# Mutating a nanobody against the FtsQ POTRA domain

The target is the POTRA domain of cell division protein FtsQ from Mycobacteroides abscessus.

Target sequence: MSVRQTVVTGTGVVTQEDVLGALSIPKGTRLLQIDTAAAADRVASIRRVASARVQCEYPSTLRVTIVER

Starting nanobody, numbered sequentially along the chain: EVQLVESGGGLVQPGGSLRLSCAASGFTSDKYVDYWVRQAPGKGLEWVATITSRGGNTYYVDSVKGRFTISRDNAKKSLYLQMNSLRAEDTAVYYCARWDFPGNVVYFDGPYGYYRGQGTLVTVSS

Predicted starting complex, target first:
């Protein structure tokens, strides 16, 4: 299954654009090939992000949850 | 109607350079993420580089770091990929893509939100 939908939650000062950019997982990326821990680390590297969680939700959703500092 | 049109592909020798362009038209949102992706003969699609519309943050796949540069000219509504020190393994059809999200929730079912151009062929060969 490939990513057809990305849902980003917890944004405020950090924008969805910033999160999607740091995530760098375009539509059509195969779910089984996503290293969600590495993706979460990239998103958490955004200065104003305290923590990030990246979850693959069957069948085609990538969920990104952030907590801002 | 939204459109992404790639250009600048061609035949180039190993070690050479090439600049790809992507013209964007019809987009009204100022919030988007642009990508270069490529597909080598007989292989799947590989992400190459990302640039955000705000702030100009850039990200690269490890195999192209230090050799490729993604950039954008907002006045010309154009995305670029400068490719230096080209190698045979860079041979591929290169596509620009845009994730366009005017709201807080990003859904990509159907034609909304994500667009990809027709591609431009880059061949790196002696």
């Amino acid at each position: 299954m490939s990513v057809r939908q990305t849902v980003v939650t917890g944004t405020g000062v950090v924008t969805q654009e910033d999160v999607l950019g740091a995530l760098s997982i375009p539509k059509g990326t195969r779910l089984l090939q996503i290293d969600t821990a590495a993706a979460a680390d990239r998103v958490a590297s955004i200065r104003r992000v305290a923590s990030a969680r990246v979850q693959c939700e069957y069948p085609s959703t990538l969920r990104v949850t952030i907590v801002e500092r | 109607e939204v459109q992404l049109v790639e250009s600048g592909g061609g035949l180039v020798q190993p070690g050479g350079s090439l600049r790809l362009s992507c013209a964007a038209s019809g987009f009204t949102s100022d919030k988007y993420v642009d990508y270069w992706v490529r597909q080598a003969p007989g292989k799947g699609l590989e992400w190459v580089a990302t640039i955000t519309s705000r702030g100009g943050n850039t990200y690269y796949v490890d195999s192209v770091k230090g050799r490729f540069t993604i950039s954008r000219d907002n006045a010309k509504k154009s995305l670029y990929l400068q490719m230096n020190s080209l190698r045979a393994e860079d041979t591929a059809v290169y596509y620009c893509a845009r994730w366009d999200f005017p709201g807080n929730v990003v859904y990509f079912d159907g034609p909304y939100g994500y667009y990809r151009g027709q591609g431009t062929l880059v061949t790196v060969s002696s």

All structures and binding effects here are computed predictions, not measurements.

1. With W99->G and D109->K, the predicted interface is far worse than that of the starting design, which remains the baseline. In CDR3, W99 rests against target T6 and L20, while D109 only grazes target R4 and Q5. The variant has no reliable modelled pose. Losing the large ring or placing a positive charge near target R4 could each be responsible.

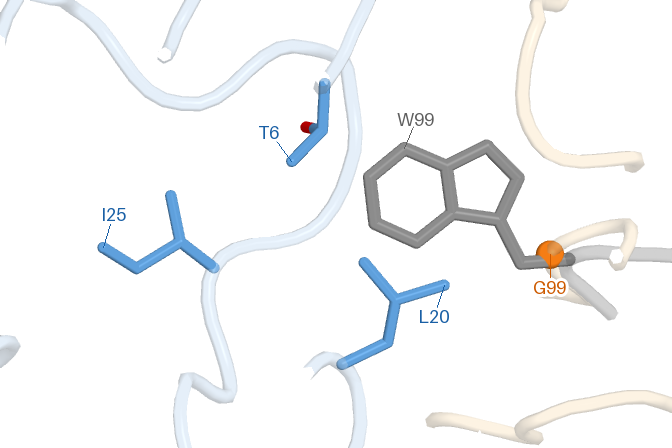
W99->G near target T6, L20 and I25, with the old side chain gray, the new one orange and target residues blue. In every panel, a dashed line is a polar contact in that particular model; the text goes by what most predictions agree on, which may be fewer bonds.

2. The Y32->A, Y35->F and Y114->D variant is predicted to bind far worse and is dropped. In CDR1, Y32 brushes target E17 and Y35 lies against target P26; in CDR3, Y114 covers target P26 and K27. The variant cannot be placed with confidence. Stripping aromatic cover from the proline may contribute, but no mutation is isolated.

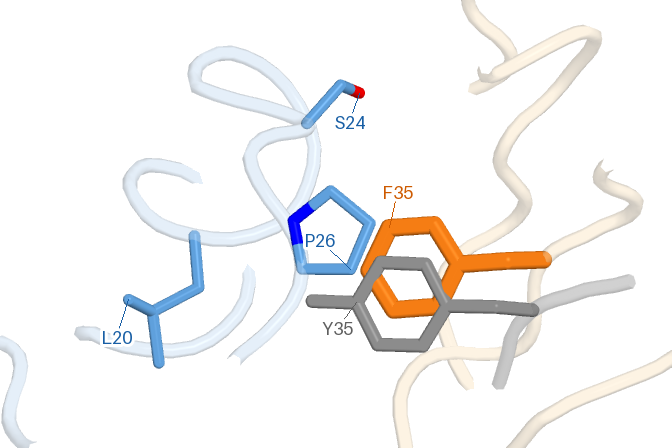
Y35->F near target L20, S24 and P26.

3. After T50->I, predicted binding deteriorates sharply, so threonine stays. This CDR2 residue sits against target G21 and hydrogen-bonds to target S24. Isoleucine yields no dependable pose, probably because it removes the hydroxyl and adds bulk close to the target helix.

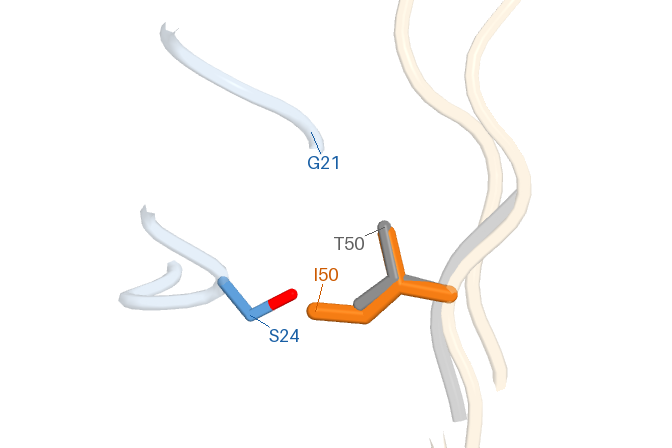
T50->I laid onto the earlier pose, beside target G21 and S24.

4. After Y107->R and G110->H in CDR3, the binder is expected to hold the target about as tightly as the baseline, which is retained. Residue 107 trades target Q5 for V7. G110 offers only a backbone hydrogen bond to target K27, whereas H110 bonds to target K27 and the R4 backbone and adds packing. Binder F108 gains contacts too, so more contacts need not mean a better design.

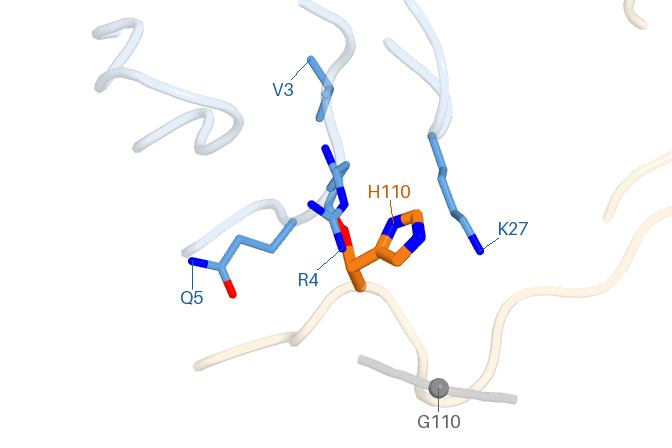
G110->H near target R4, Q5 and K27, with the old binder laid onto the new pose.

5. In the V106->D and D109->T variant, predicted recognition of the target improves, and both CDR3 mutations enter the baseline. Residue 106 shifts its faint contacts from target T6, V7 and L20 toward V8 and T9, while T109 just reaches target Q5. Binder Y107 loses its packing on Q5. These contacts do not explain the gain.

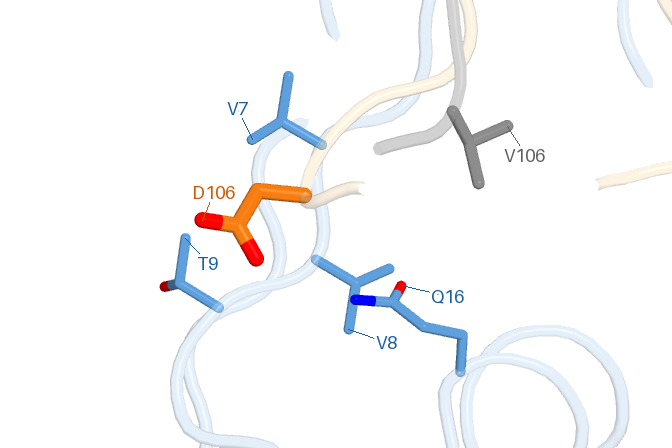
V106->D near target V8, T9 and Q16, with the old binder laid onto the new pose.

6. With V33->H and F101->W, computed affinity falls steeply, and neither is kept. V33 in CDR1 and F101 in CDR3 both press against target E17 and L20. No convincing pose emerges afterward, suggesting that at least one larger side chain crowds this face of the helix.

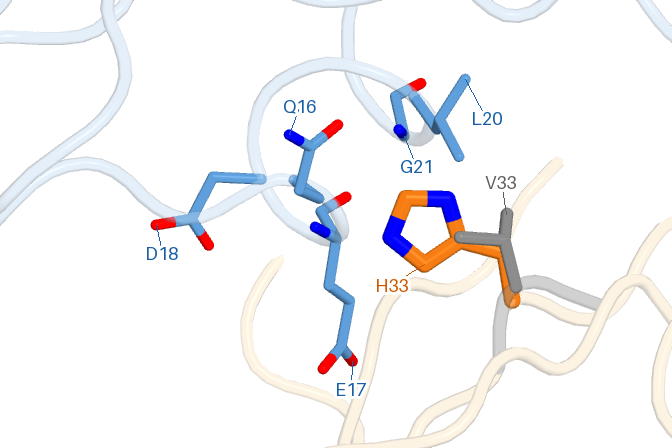
V33->H laid onto the earlier pose, near target E17, L20 and G21.

7. F108->Y gives a better predicted interface and is carried forward. The CDR3 phenylalanine only skims target T6 and Q16; tyrosine packs against target V7 and makes a backbone hydrogen bond to target Q16. The more polar ring may help reseat the loop, outweighing the loss of contacts from binder V33 to target E17 and binder W99 to target T6.

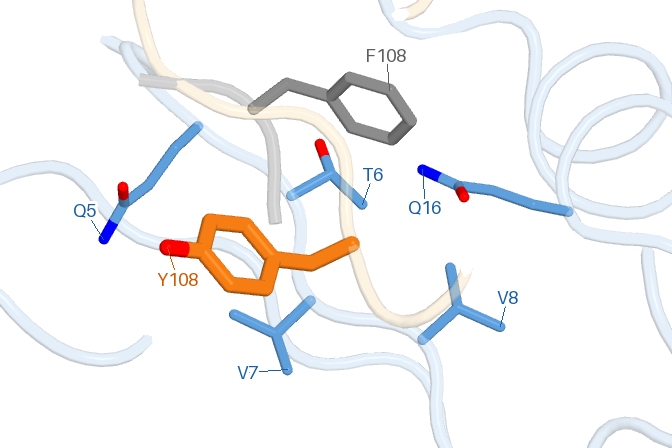
F108->Y near target T6, V7 and Q16, with the old binder laid onto the new pose.

8. The G55->R and N57->Y variant is predicted to bind better and becomes the baseline. These CDR2 positions start with little or no target contact. Now R55 forms a salt bridge with target D18, and Y57 leans on the same residue. Engaging this acid plausibly compensates for binder T52 and S53 letting go of target E17, though neither mutation can be credited alone.

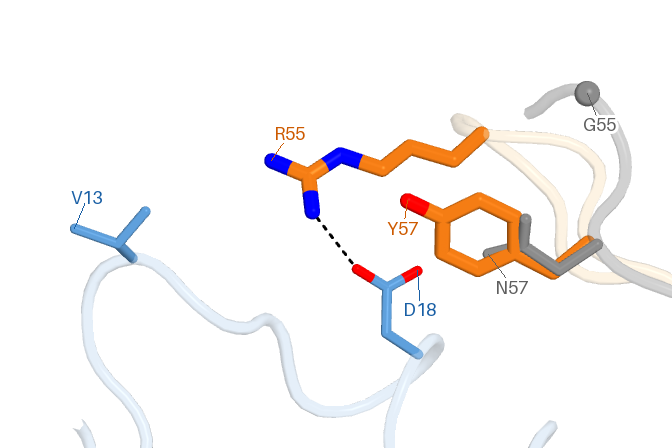
G55->R and N57->Y near target V13 and D18.

9. After W99->F and G103->D in CDR3, modelled binding deteriorates greatly, and the baseline stands. W99 spans target L20, P26 and K27, but phenylalanine reaches only L20. Residue 103 makes no lasting contact in either form. The smaller ring is a likely cause, although replacing a flexible glycine could also distort the loop.

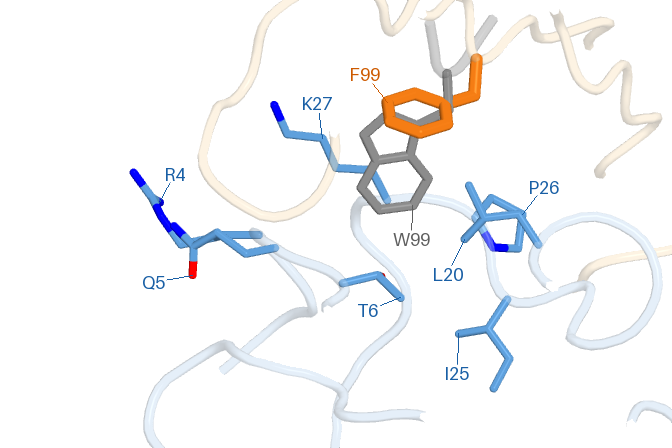
W99->F near target L20, P26 and K27.

10. After G110->Y, the binder is expected to hold the target more loosely, so the baseline is unchanged. Glycine scarcely meets target R4, while tyrosine pairs backbones with it and packs against target R4 and K27. Meanwhile, binder W99 loses target K27 and binder F101 loses target Q16. In this version of CDR3, fitting the ring may cost more than it returns.

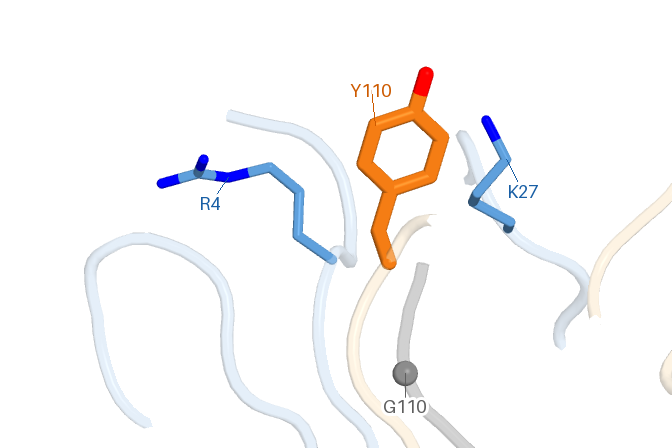
G110->Y near target R4 and K27, with the old binder laid onto the new pose.

11. In the F101->V variant, predicted recognition improves, and valine is kept. It preserves packing on target Q16 and E17 but gives up L20. Further along CDR3, D106 and Y107 gain hydrogen bonds to the target backbone at G10 and V8, respectively. A compact side chain may let the loop settle against the target strand.

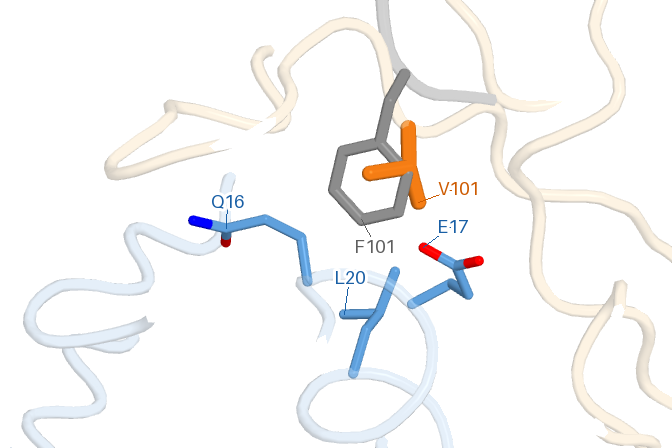
F101->V near target Q16, E17 and L20.

12. With K31->H, G110->Y and P111->D, computed affinity increases, and all three join the baseline. In CDR1, H31 loses most of the lysine's contact with target E17. Where glycine does little, Y110 packs against target V3, R4, P26 and K27 and hydrogen-bonds with target R4, I25 and K27. Residue 111 exchanges a backbone hydrogen bond to target K27 for a salt bridge with target R4. Since G110->Y alone is unfavorable in variant 10, its value probably depends on the accompanying mutations or the earlier F101->V.

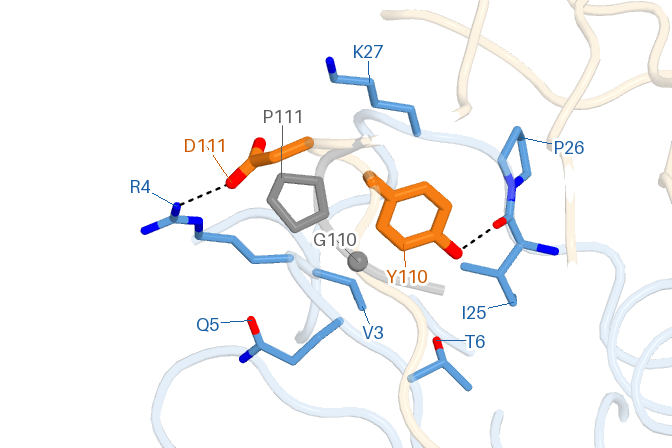
G110->Y and P111->D near target V3, R4, P26 and K27, with the old binder laid onto the new pose.

13. D106->A and T109->D leave the predicted interface about equal to the baseline's and are not adopted. Alanine keeps the backbone pairing with target V8, which needs no particular side chain. D109 loses threonine's hydrogen bond to the target R4 backbone, perhaps offset by a new salt bridge from binder D111 to target K27.

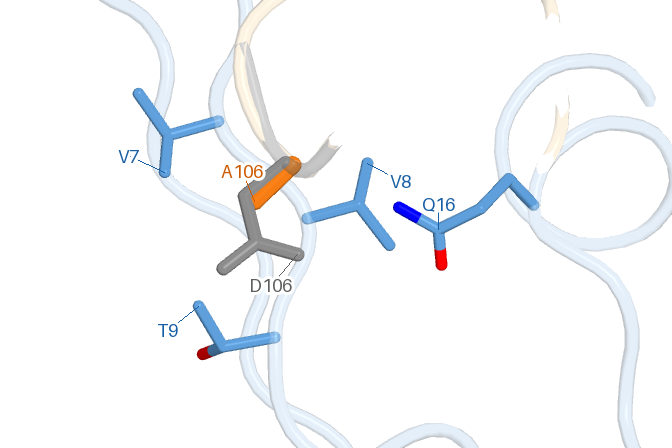
D106->A near target V7, V8, T9 and Q16.

14. The V101->H variant is predicted to bind worse and is set aside. In the current baseline, valine nestles against target E17 and L20, whereas histidine makes no persistent contact. A larger, more polar ring seems poorly suited to this partly hydrophobic patch.

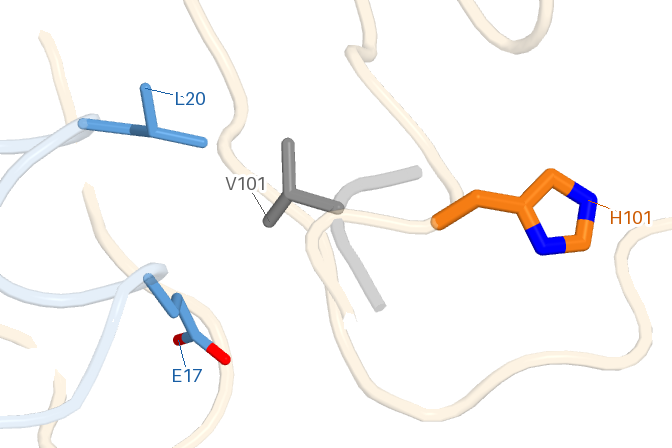
V101->H near target E17 and L20.

15. After Y35->I, modelled binding remains comparable, and the baseline keeps tyrosine. Isoleucine gives up the ring's contacts with target S24 and P26, and binder Y108 loses a hydrogen bond to target Q16. New packing of framework W47 on target R42 and binder R55 on target D18 may compensate.

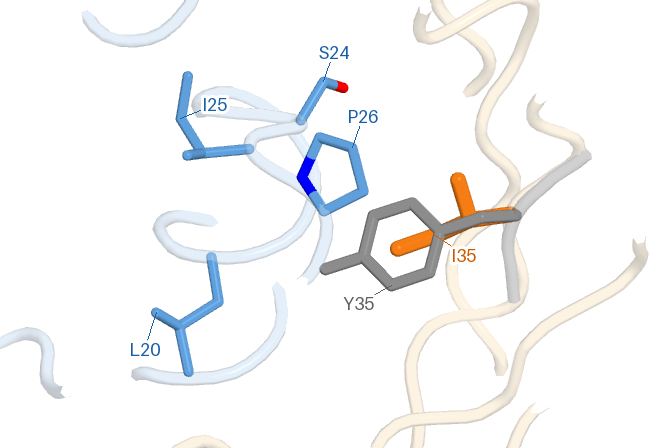
Y35->I near target S24, I25 and P26.

16. After Y59->F in CDR2, the binder is expected to hold on about as tightly, so the baseline stays. Both rings lie across target G21, A22 and R42, and binder W47 again picks up R42. The hydroxyl appears dispensable.

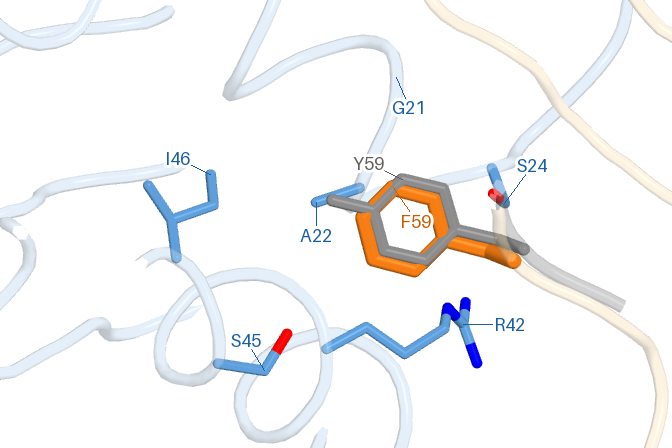
Y59->F near target G21, A22 and R42.

17. In the Y110->D variant, predicted recognition is far poorer, and tyrosine is retained. Aspartate makes a salt bridge with target R4 but loses packing on target V3, P26 and K27, along with hydrogen bonds to the target backbone at R4 and I25. A charge pair apparently cannot replace the ring's broad fit.

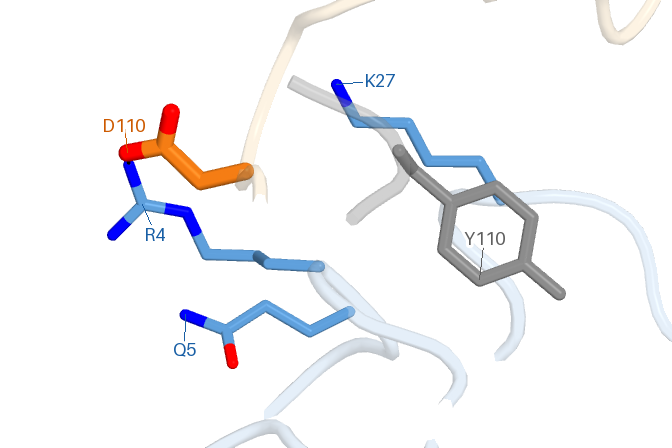
Y110->D near target R4, Q5 and K27, with the old binder laid onto the new pose.

The best design is variant 12, predicted to bind far better than the start. It carries K31->H, G55->R, N57->Y, F101->V, V106->D, F108->Y, D109->T, G110->Y and P111->D.

Final sequence: EVQLVESGGGLVQPGGSLRLSCAASGFTSDHYVDYWVRQAPGKGLEWVATITSRRGYTYYVDSVKGRFTISRDNAKKSLYLQMNSLRAEDTAVYYCARWDVPGNVDYYTYDYGYYRGQGTLVTVSS

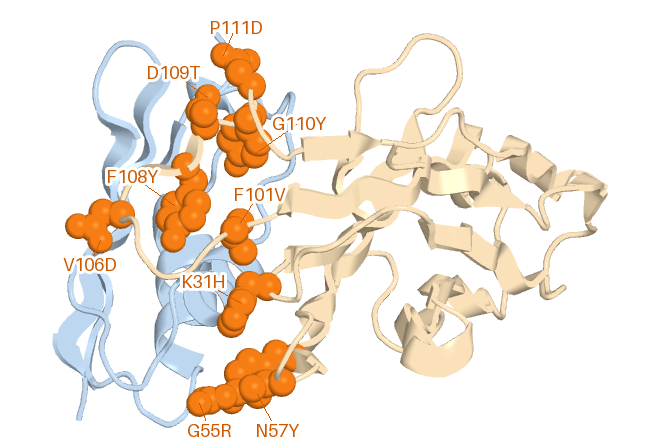
The final complex, with the target pale blue, the binder pale orange and side chains that differ from the start as orange spheres.

Along the target helix, the predictions favor compact binder residues: threonine at 50, whose hydroxyl can reach target S24, valine at 101, and probably valine at 33. They also favor the binder's R55 and Y57 together at target D18, and keeping its large W99 ring beside target L20.

Along the target strand and neighboring loops, they favor backbone pairing by CDR3, tyrosine at 108, and tyrosine at 110 in a loop that also carries V101 and D111, the latter opposite target R4. The binder tolerates isoleucine at 35, phenylalanine at 59, and alanine at 106 combined with aspartate at 109.

The predictions argue against isoleucine at binder position 50, histidine at 101 and aspartate at 110. Less certainly, because other mutations accompany those changes, they also argue against shrinking binder W99 or stripping several aromatic side chains' contacts from around target E17 and P26.